# Fitting a minibinder to a Sel1 repeat protein

The binder covers a mostly helical surface on a Sel1 repeat family protein from an unclassified Rhodoferax. This patch mixes small, hydrophobic and polar residues with several positive charges.

Target sequence: MKRMLILGMAVLTLGVSFSRASPAENAVAGQEQADHAKELQQLRPLADEGNAIAQFNLGVMYDVGRGVAQDYAQAVHWYRLAAMQGHAAAQFNLGGMYAQGQGLPQDFVRAHLWFNLAAVAGYAGAAKNRNSIARLMNPQQIDEAQKMARACQQRNFNECD

Starting binder, 63 residues: MSDKKLIRIKIPGGRVIGFIPIDPNDPNAKEKLIEELKEYFEEFKVSPEEAKKVIEQSFKDLQ

Predicted structure:
Amino acid sequence: MKRMLILGMAVLTLGVSFSRASPAENAVAGQEQADHAKELQQLRPLADEGNAIAQFNLGVMYDVGRGVAQDYAQAVHWYRLAAMQGHAAAQFNLGGMYAQGQGLPQDFVRAHLWFNLAAVAGYAGAAKNRNSIARLMNPQQIDEAQKMARACQQRNFNECD
Amino acid sequence: MSDKKLIRIKIPGGRVIGFIPIDPNDPNAKEKLIEELKEYFEEFKVSPEEAKKVIEQSFKDLQ
């Protein structure tokens, strides 16, 4: 009897809470919005100064539209700057942008190049994705991408695009 | 033009973790996609809850 009433009240409470936002849920949602806006304001000066981690994180915000309207061209811009500093996650994401043609024309040679560089840096999943993209490429394209990756590393990621 | 479709693997929160070329006309396309997705879920330590959502979206993208 008591257990049935307690269970029934818990179900009603959960149902009501899920069907409308509680004060605590509204406060959490408001804090997440403020955190996104604050994060953008904190990242931008650091990214402008050349901080690769800030450049990568700002690129992610544009890529997913968090704290700003989604903008793939801006995402590519910031990812490229971080990738040119050897930031492995940015190299991986830039490779993904080329693979999908997001913010720039689709280019499997450059996708393979940037995935390969991220793989050399030990970024998880980069080698797998390099090999996935290679399945869409002919041998001449793969050879060119490998030559470009080697030259890019020799130039410390300058003029890799 | 390739007959394969490039399936983007995007986890909740918008992070892209991979790309899988799949022939959408292959009668085993979904099975092959799931096999490849499992490798990504293990490597990126994707939770079961996130994995379920990724599979659902990937099937929609496949057609």

The binder's second strand forms backbone hydrogen bonds with target N129 and S132, while its first strand and first helix touch neighboring surface. Every structure and outcome here is computed rather than measured.

## Y40F

Problem: Binder Y40, in the first helix, rests against target K128 and N129 and hydrogen-bonds to N129. Does Y40F weaken binding?

Solution: No, predicted binding is about the same, and the starting design remains the running best. F40 keeps the packing without the hydrogen bond, so the hydroxyl seems dispensable here.

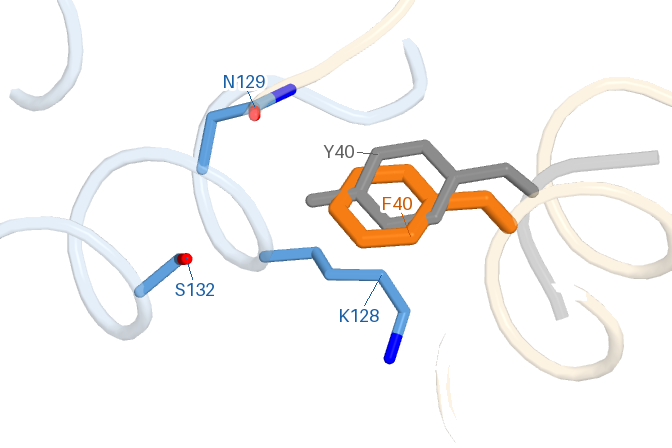
Y40F, with the old side chain gray, the new one orange, and target K128, N129 and S132 blue. These views use one predicted model apiece and draw its polar contacts as dashes; the description keeps to bonds found in a majority of the models.

## G18I and E43S

Problem: Binder G18, in the second strand, grazes target N129. Binder E43, in the first helix, touches target A124 and hydrogen-bonds to the G125 backbone. Is the binder improved by G18I with E43S?

Solution: It appears not; predicted binding worsens greatly. The mutant cannot be placed reliably on the target, so contacts cannot show which substitution is responsible.

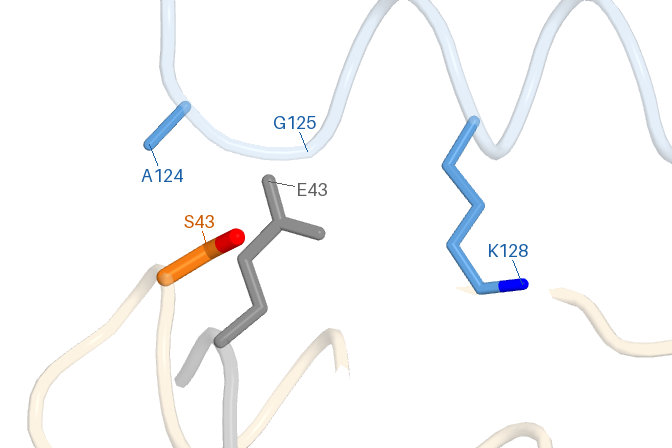
E43S beside target A124, G125 and K128.

## P21A

Problem: Binder P21, in the second strand, lies against target S132, R135 and L136, with a backbone hydrogen bond to R135. What would you expect from P21A?

Solution: Expect much weaker binding. A21 loses the S132 contact and the hydrogen bond. Proline's ring probably both fills space and holds the backbone in position.

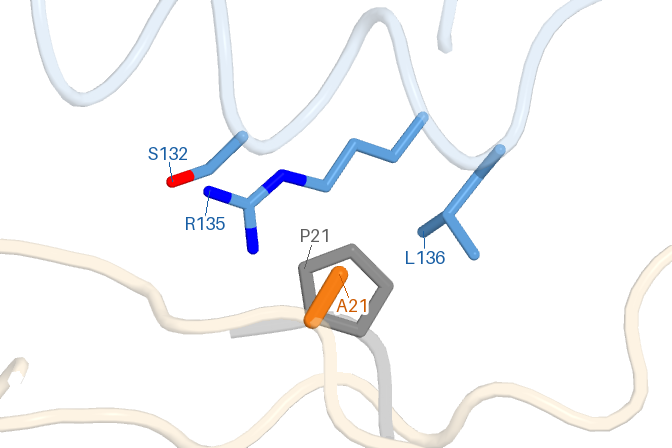
P21A beside target S132, R135 and L136.

## Y40L

Problem: Binder Y40 lies across target K128 and N129, hydrogen-bonding to the latter. Does Y40L weaken binding?

Solution: Yes, predicted binding is far weaker. L40 reaches only K128, although binder R8 gains a hydrogen bond to target Q102. Since phenylalanine is tolerated, a broad aromatic ring seems to be what matters.

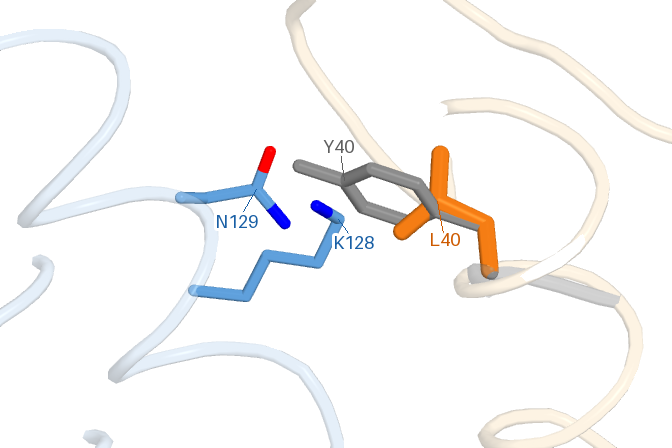
Y40L near target K128 and N129, with the old binder laid onto the new pose.

## F19H

Problem: Binder F19, in the second strand, sits against target G96, Q100 and F115, with backbone hydrogen bonds to N129 and S132. Is the binder improved by F19H?

Solution: It appears so; predicted binding strengthens, and this mutant becomes the running best. H19 keeps those contacts and adds a hydrogen bond to Q100, suggesting that a polar ring suits this partly polar site. Elsewhere, binder L6 reaches target Q100, and binder R8 gains a salt bridge to target D63 and a hydrogen bond to Q102. Binder Y40 lets go of target N129.

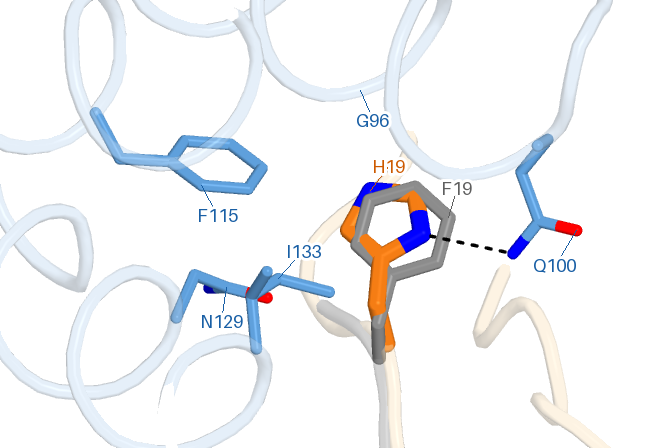
F19H among target G96, Q100, F115, N129 and I133.

## H19V and F44Y

Problem: Binder H19 now touches target G96 and F115 and hydrogen-bonds to Q100. Binder F44, in the first helix, covers target A124 and G125. What would you expect from H19V with F44Y?

Solution: Expect far weaker binding. No dependable pose emerges. Valine lacks histidine's ring and polar atoms, a plausible cost, but F44Y may also contribute.

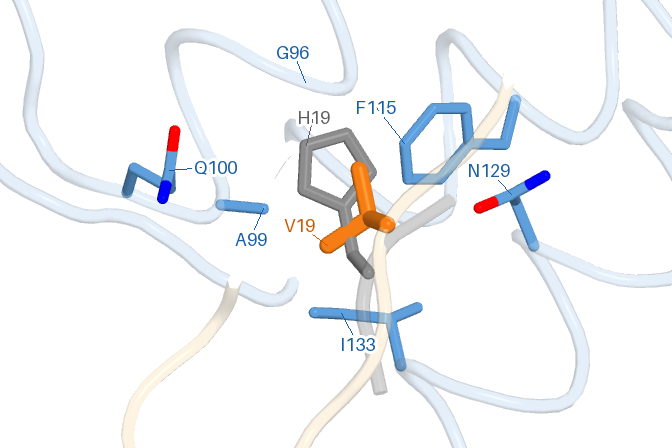
H19V near target G96, Q100 and F115.

## I17T and H19F

Problem: Binder I17, in the second strand, makes a backbone hydrogen bond to target N129, while binder H19 hydrogen-bonds to target Q100. Does I17T with H19F weaken binding?

Solution: Yes, the predicted loss is large. T17 keeps the backbone bond. F19 packs more widely but loses the Q100 hydrogen bond, and binder R8 loses its salt bridge. Extra packing apparently cannot compensate, though threonine may carry its own cost.

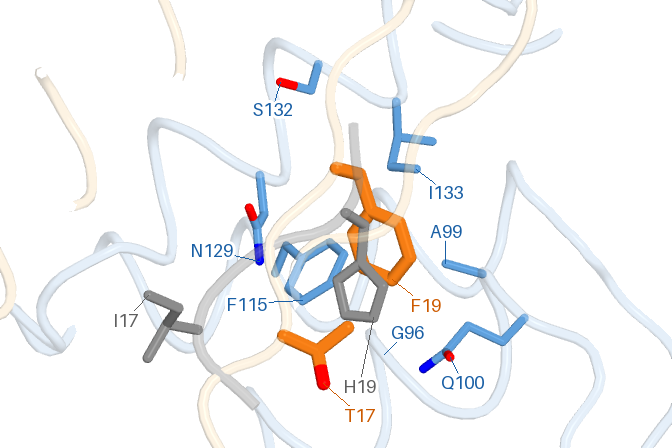
H19F and I17T near target Q100, F115 and N129.

## R8Y

Problem: Binder R8, in the first strand, forms a salt bridge with target D63, touches Q100 and hydrogen-bonds to Q102. Is the binder improved by R8Y?

Solution: It appears not; modelled binding falls sharply. Y8 keeps only the Q100 contact, and binder H19 trades target G96 and F115 for A99 and N129. The stiff, bulky ring may disturb how the histidine sits.

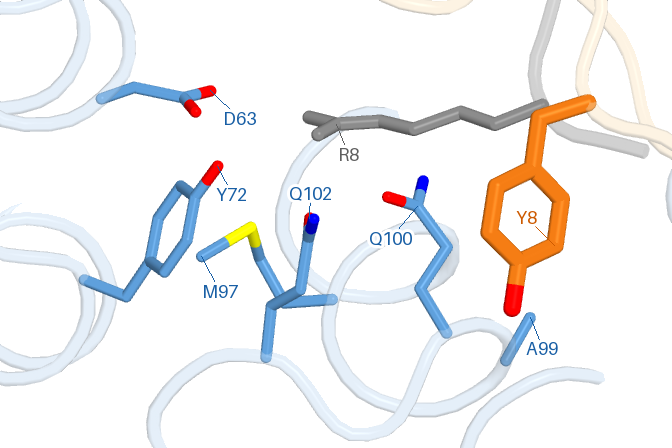
R8Y near target D63, Q100 and Q102.

## P21A in the F19H background

Problem: In the running best, binder P21 rests on target R135 and L136. What would you expect from P21A here?

Solution: Expect much weaker binding, with no reliable placement on the target. As before, losing proline's rigid ring is a likely cause.

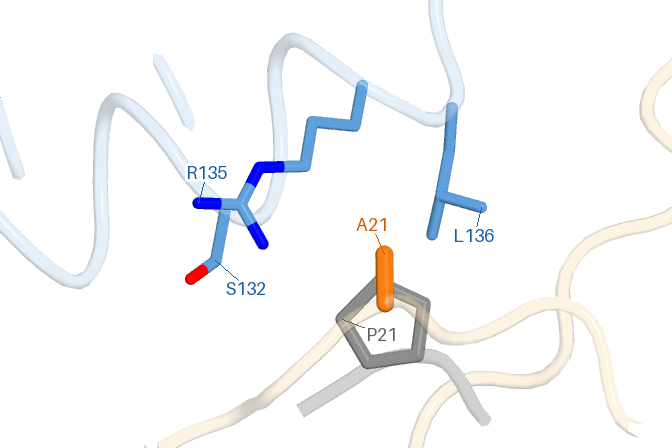
P21A near target S132, R135 and L136.

## P21K

Problem: Binder P21 touches target R135 and L136. Does the long, charged side chain introduced by P21K weaken binding?

Solution: Yes, predicted binding is far weaker, and the pose is uncertain. Lysine might repel R135, but neutral alanine also fares badly, so the missing proline is the simpler explanation.

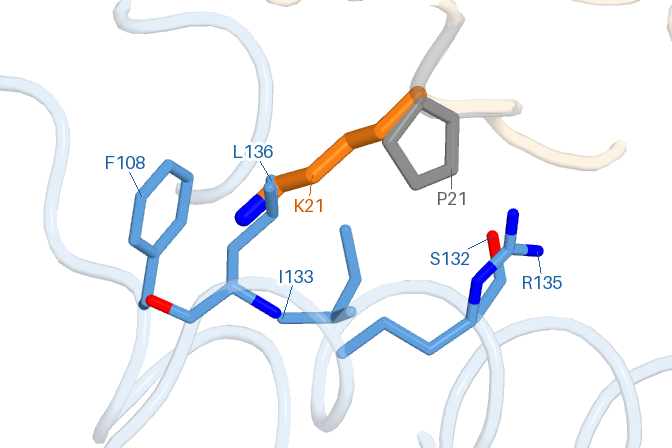
P21K laid onto the earlier design's pose, near target S132, R135 and L136.

## R15S and V16K

Problem: Binder loop residues R15 and V16 brush target Y123 and F92, respectively. Is the binder improved by R15S with V16K?

Solution: It appears not; computed binding is much worse. S15 only skims target F92, N93 and Y123, and K16 makes no lasting contact. Binder R8 loses its bonds to target D63 and Q102, so the loop changes may act indirectly. Neither substitution can be singled out.

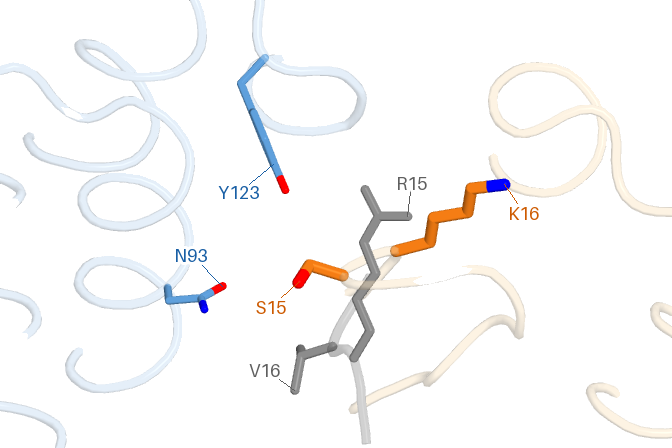
R15S and V16K near target N93 and Y123.

## R15G and H19F

Problem: Binder R15 lightly touches target Y123, and binder H19 hydrogen-bonds to target Q100. What would you expect from R15G with H19F?

Solution: Weaker binding is likely. G15 has no stable contact, F19 lacks the Q100 hydrogen bond, and binder R8 loses its polar partners. Binder Y40 gains hydrogen bonds to target N129 and S132, apparently without making up the difference. Undoing F19H could explain the decline, leaving glycine's part unclear.

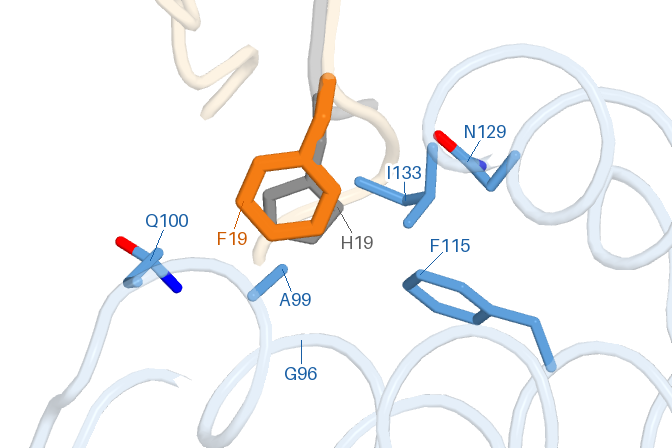
H19F near target G96, A99, Q100 and F115.

## R8A and G18A

Problem: Binder R8 engages target D63, Q100 and Q102, while binder G18 just reaches target N129. Does R8A with G18A weaken binding?

Solution: No, predicted binding is stronger, and both substitutions join F19H in the running best. A8 retains only the Q100 contact, and A18 still grazes N129. Binder L6 gains target L136 as binder K4 loses it, binder Y40 hydrogen-bonds to the target K128 backbone, and binder E43 settles against target A124.

A small residue at position 8 may let the binder seat better, or alanine may steady the strand more than glycine does. This mutant cannot separate the two effects.

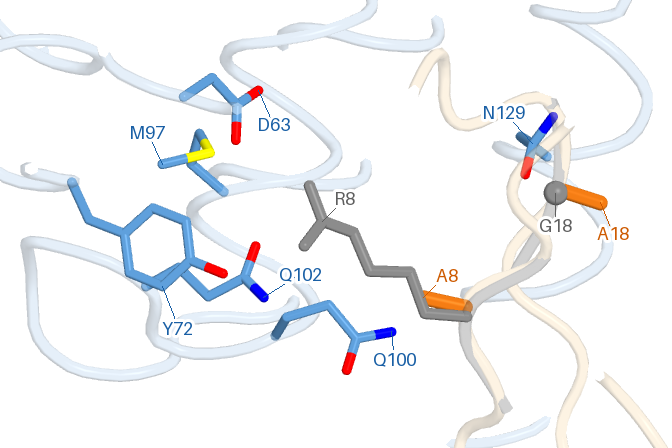
R8A and G18A near target D63, Q100, Q102 and N129.

## I17T and Y40F

Problem: Binder I17 has a backbone hydrogen bond to target N129. Binder Y40 now leans on target K128 and hydrogen-bonds to its backbone. Is the binder improved by I17T with Y40F?

Solution: It appears not; predicted binding drops steeply. T17 keeps its bond, F40 keeps only the packing, and binder R15 loses a hydrogen bond to target Y123. Suspicion falls on I17T, shared with an earlier poor mutant, although its contacts offer no explanation. The Y40 hydroxyl may also matter more now.

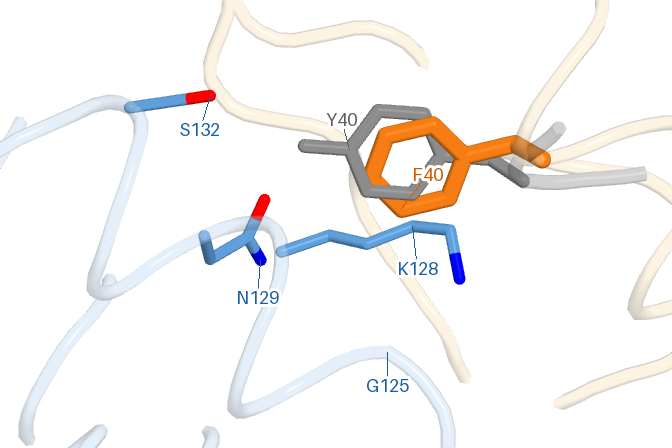
Y40F near target G125, K128, N129 and S132.

## P21A in the R8A, G18A and F19H background

Problem: Binder P21 again meets target S132, R135 and L136, with a backbone hydrogen bond to R135. What would you expect from P21A now?

Solution: Expect far weaker binding. A21 loses S132 but keeps the hydrogen bond, suggesting that proline's value lies in its shape and rigidity more than in that bond.

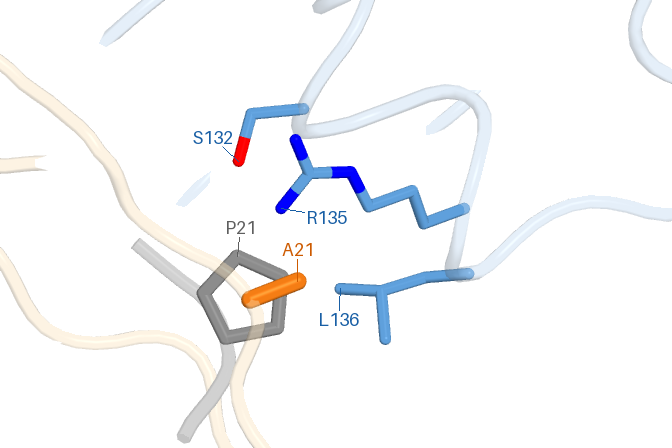
P21A alongside target S132, R135 and L136.

## H19F and V54I

Problem: Binder H19 sits against target G96, Q100 and F115, hydrogen-bonding to Q100. Binder V54, in the second helix, has no persistent target contact. Does H19F with V54I weaken binding?

Solution: Yes, greatly, according to the prediction. The pose shifts, F19 lacks the side-chain hydrogen bond, binder L6 and A8 leave target Q100, and binder Y40 loses its bond to target K128. Removing histidine probably contributes, and V54I may alter the binder's internal packing.

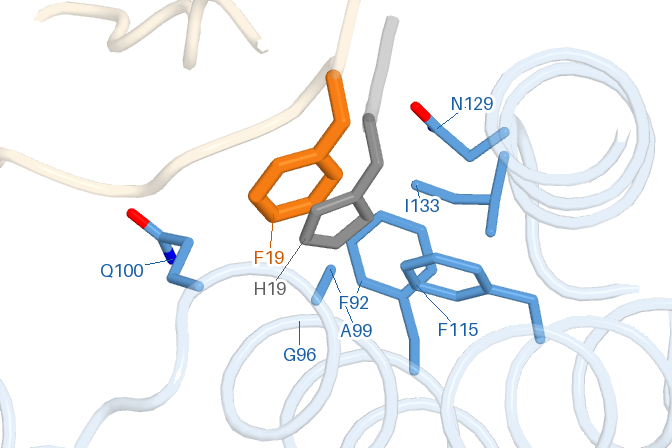
H19F near target F92, G96, Q100 and F115.

## What this target wants from a binder

The best design overall carries R8A, G18A and F19H, and is predicted to bind far better than the start, with a confidently modelled interface.

Final binder: MSDKKLIAIKIPGGRVIAHIPIDPNDPNAKEKLIEELKEYFEEFKVSPEEAKKVIEQSFKDLQ

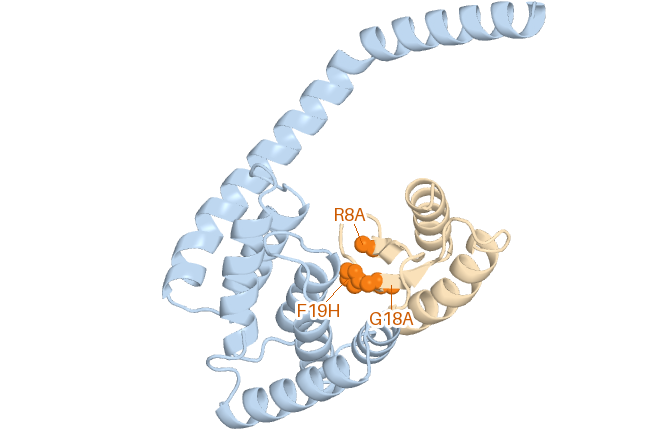
The final complex, with the target pale blue, the binder pale orange and side chains that differ from the start as orange spheres.

The predictions favor an interface built on the binder's second strand, with backbone hydrogen bonds to target N129, S132 and R135. Binder position 19 does best with histidine, which packs against target G96 and F115 while hydrogen-bonding to Q100. Binder position 21 calls for proline against target S132, R135 and L136, and binder position 40 for an aromatic ring over target K128. Alanines at binder positions 8 and 18 are favored as a pair, even at the cost of a salt bridge. Binder L6, E36, E43 and F44 also line the interface, but none is varied alone.

The predictions argue against replacing binder P21, putting leucine at position 40 or putting tyrosine at position 8. Every mutant that gives up H19, introduces I17T or alters the loop at positions 15 and 16 also fares worse, as does G18I with E43S, though these warnings come from paired substitutions.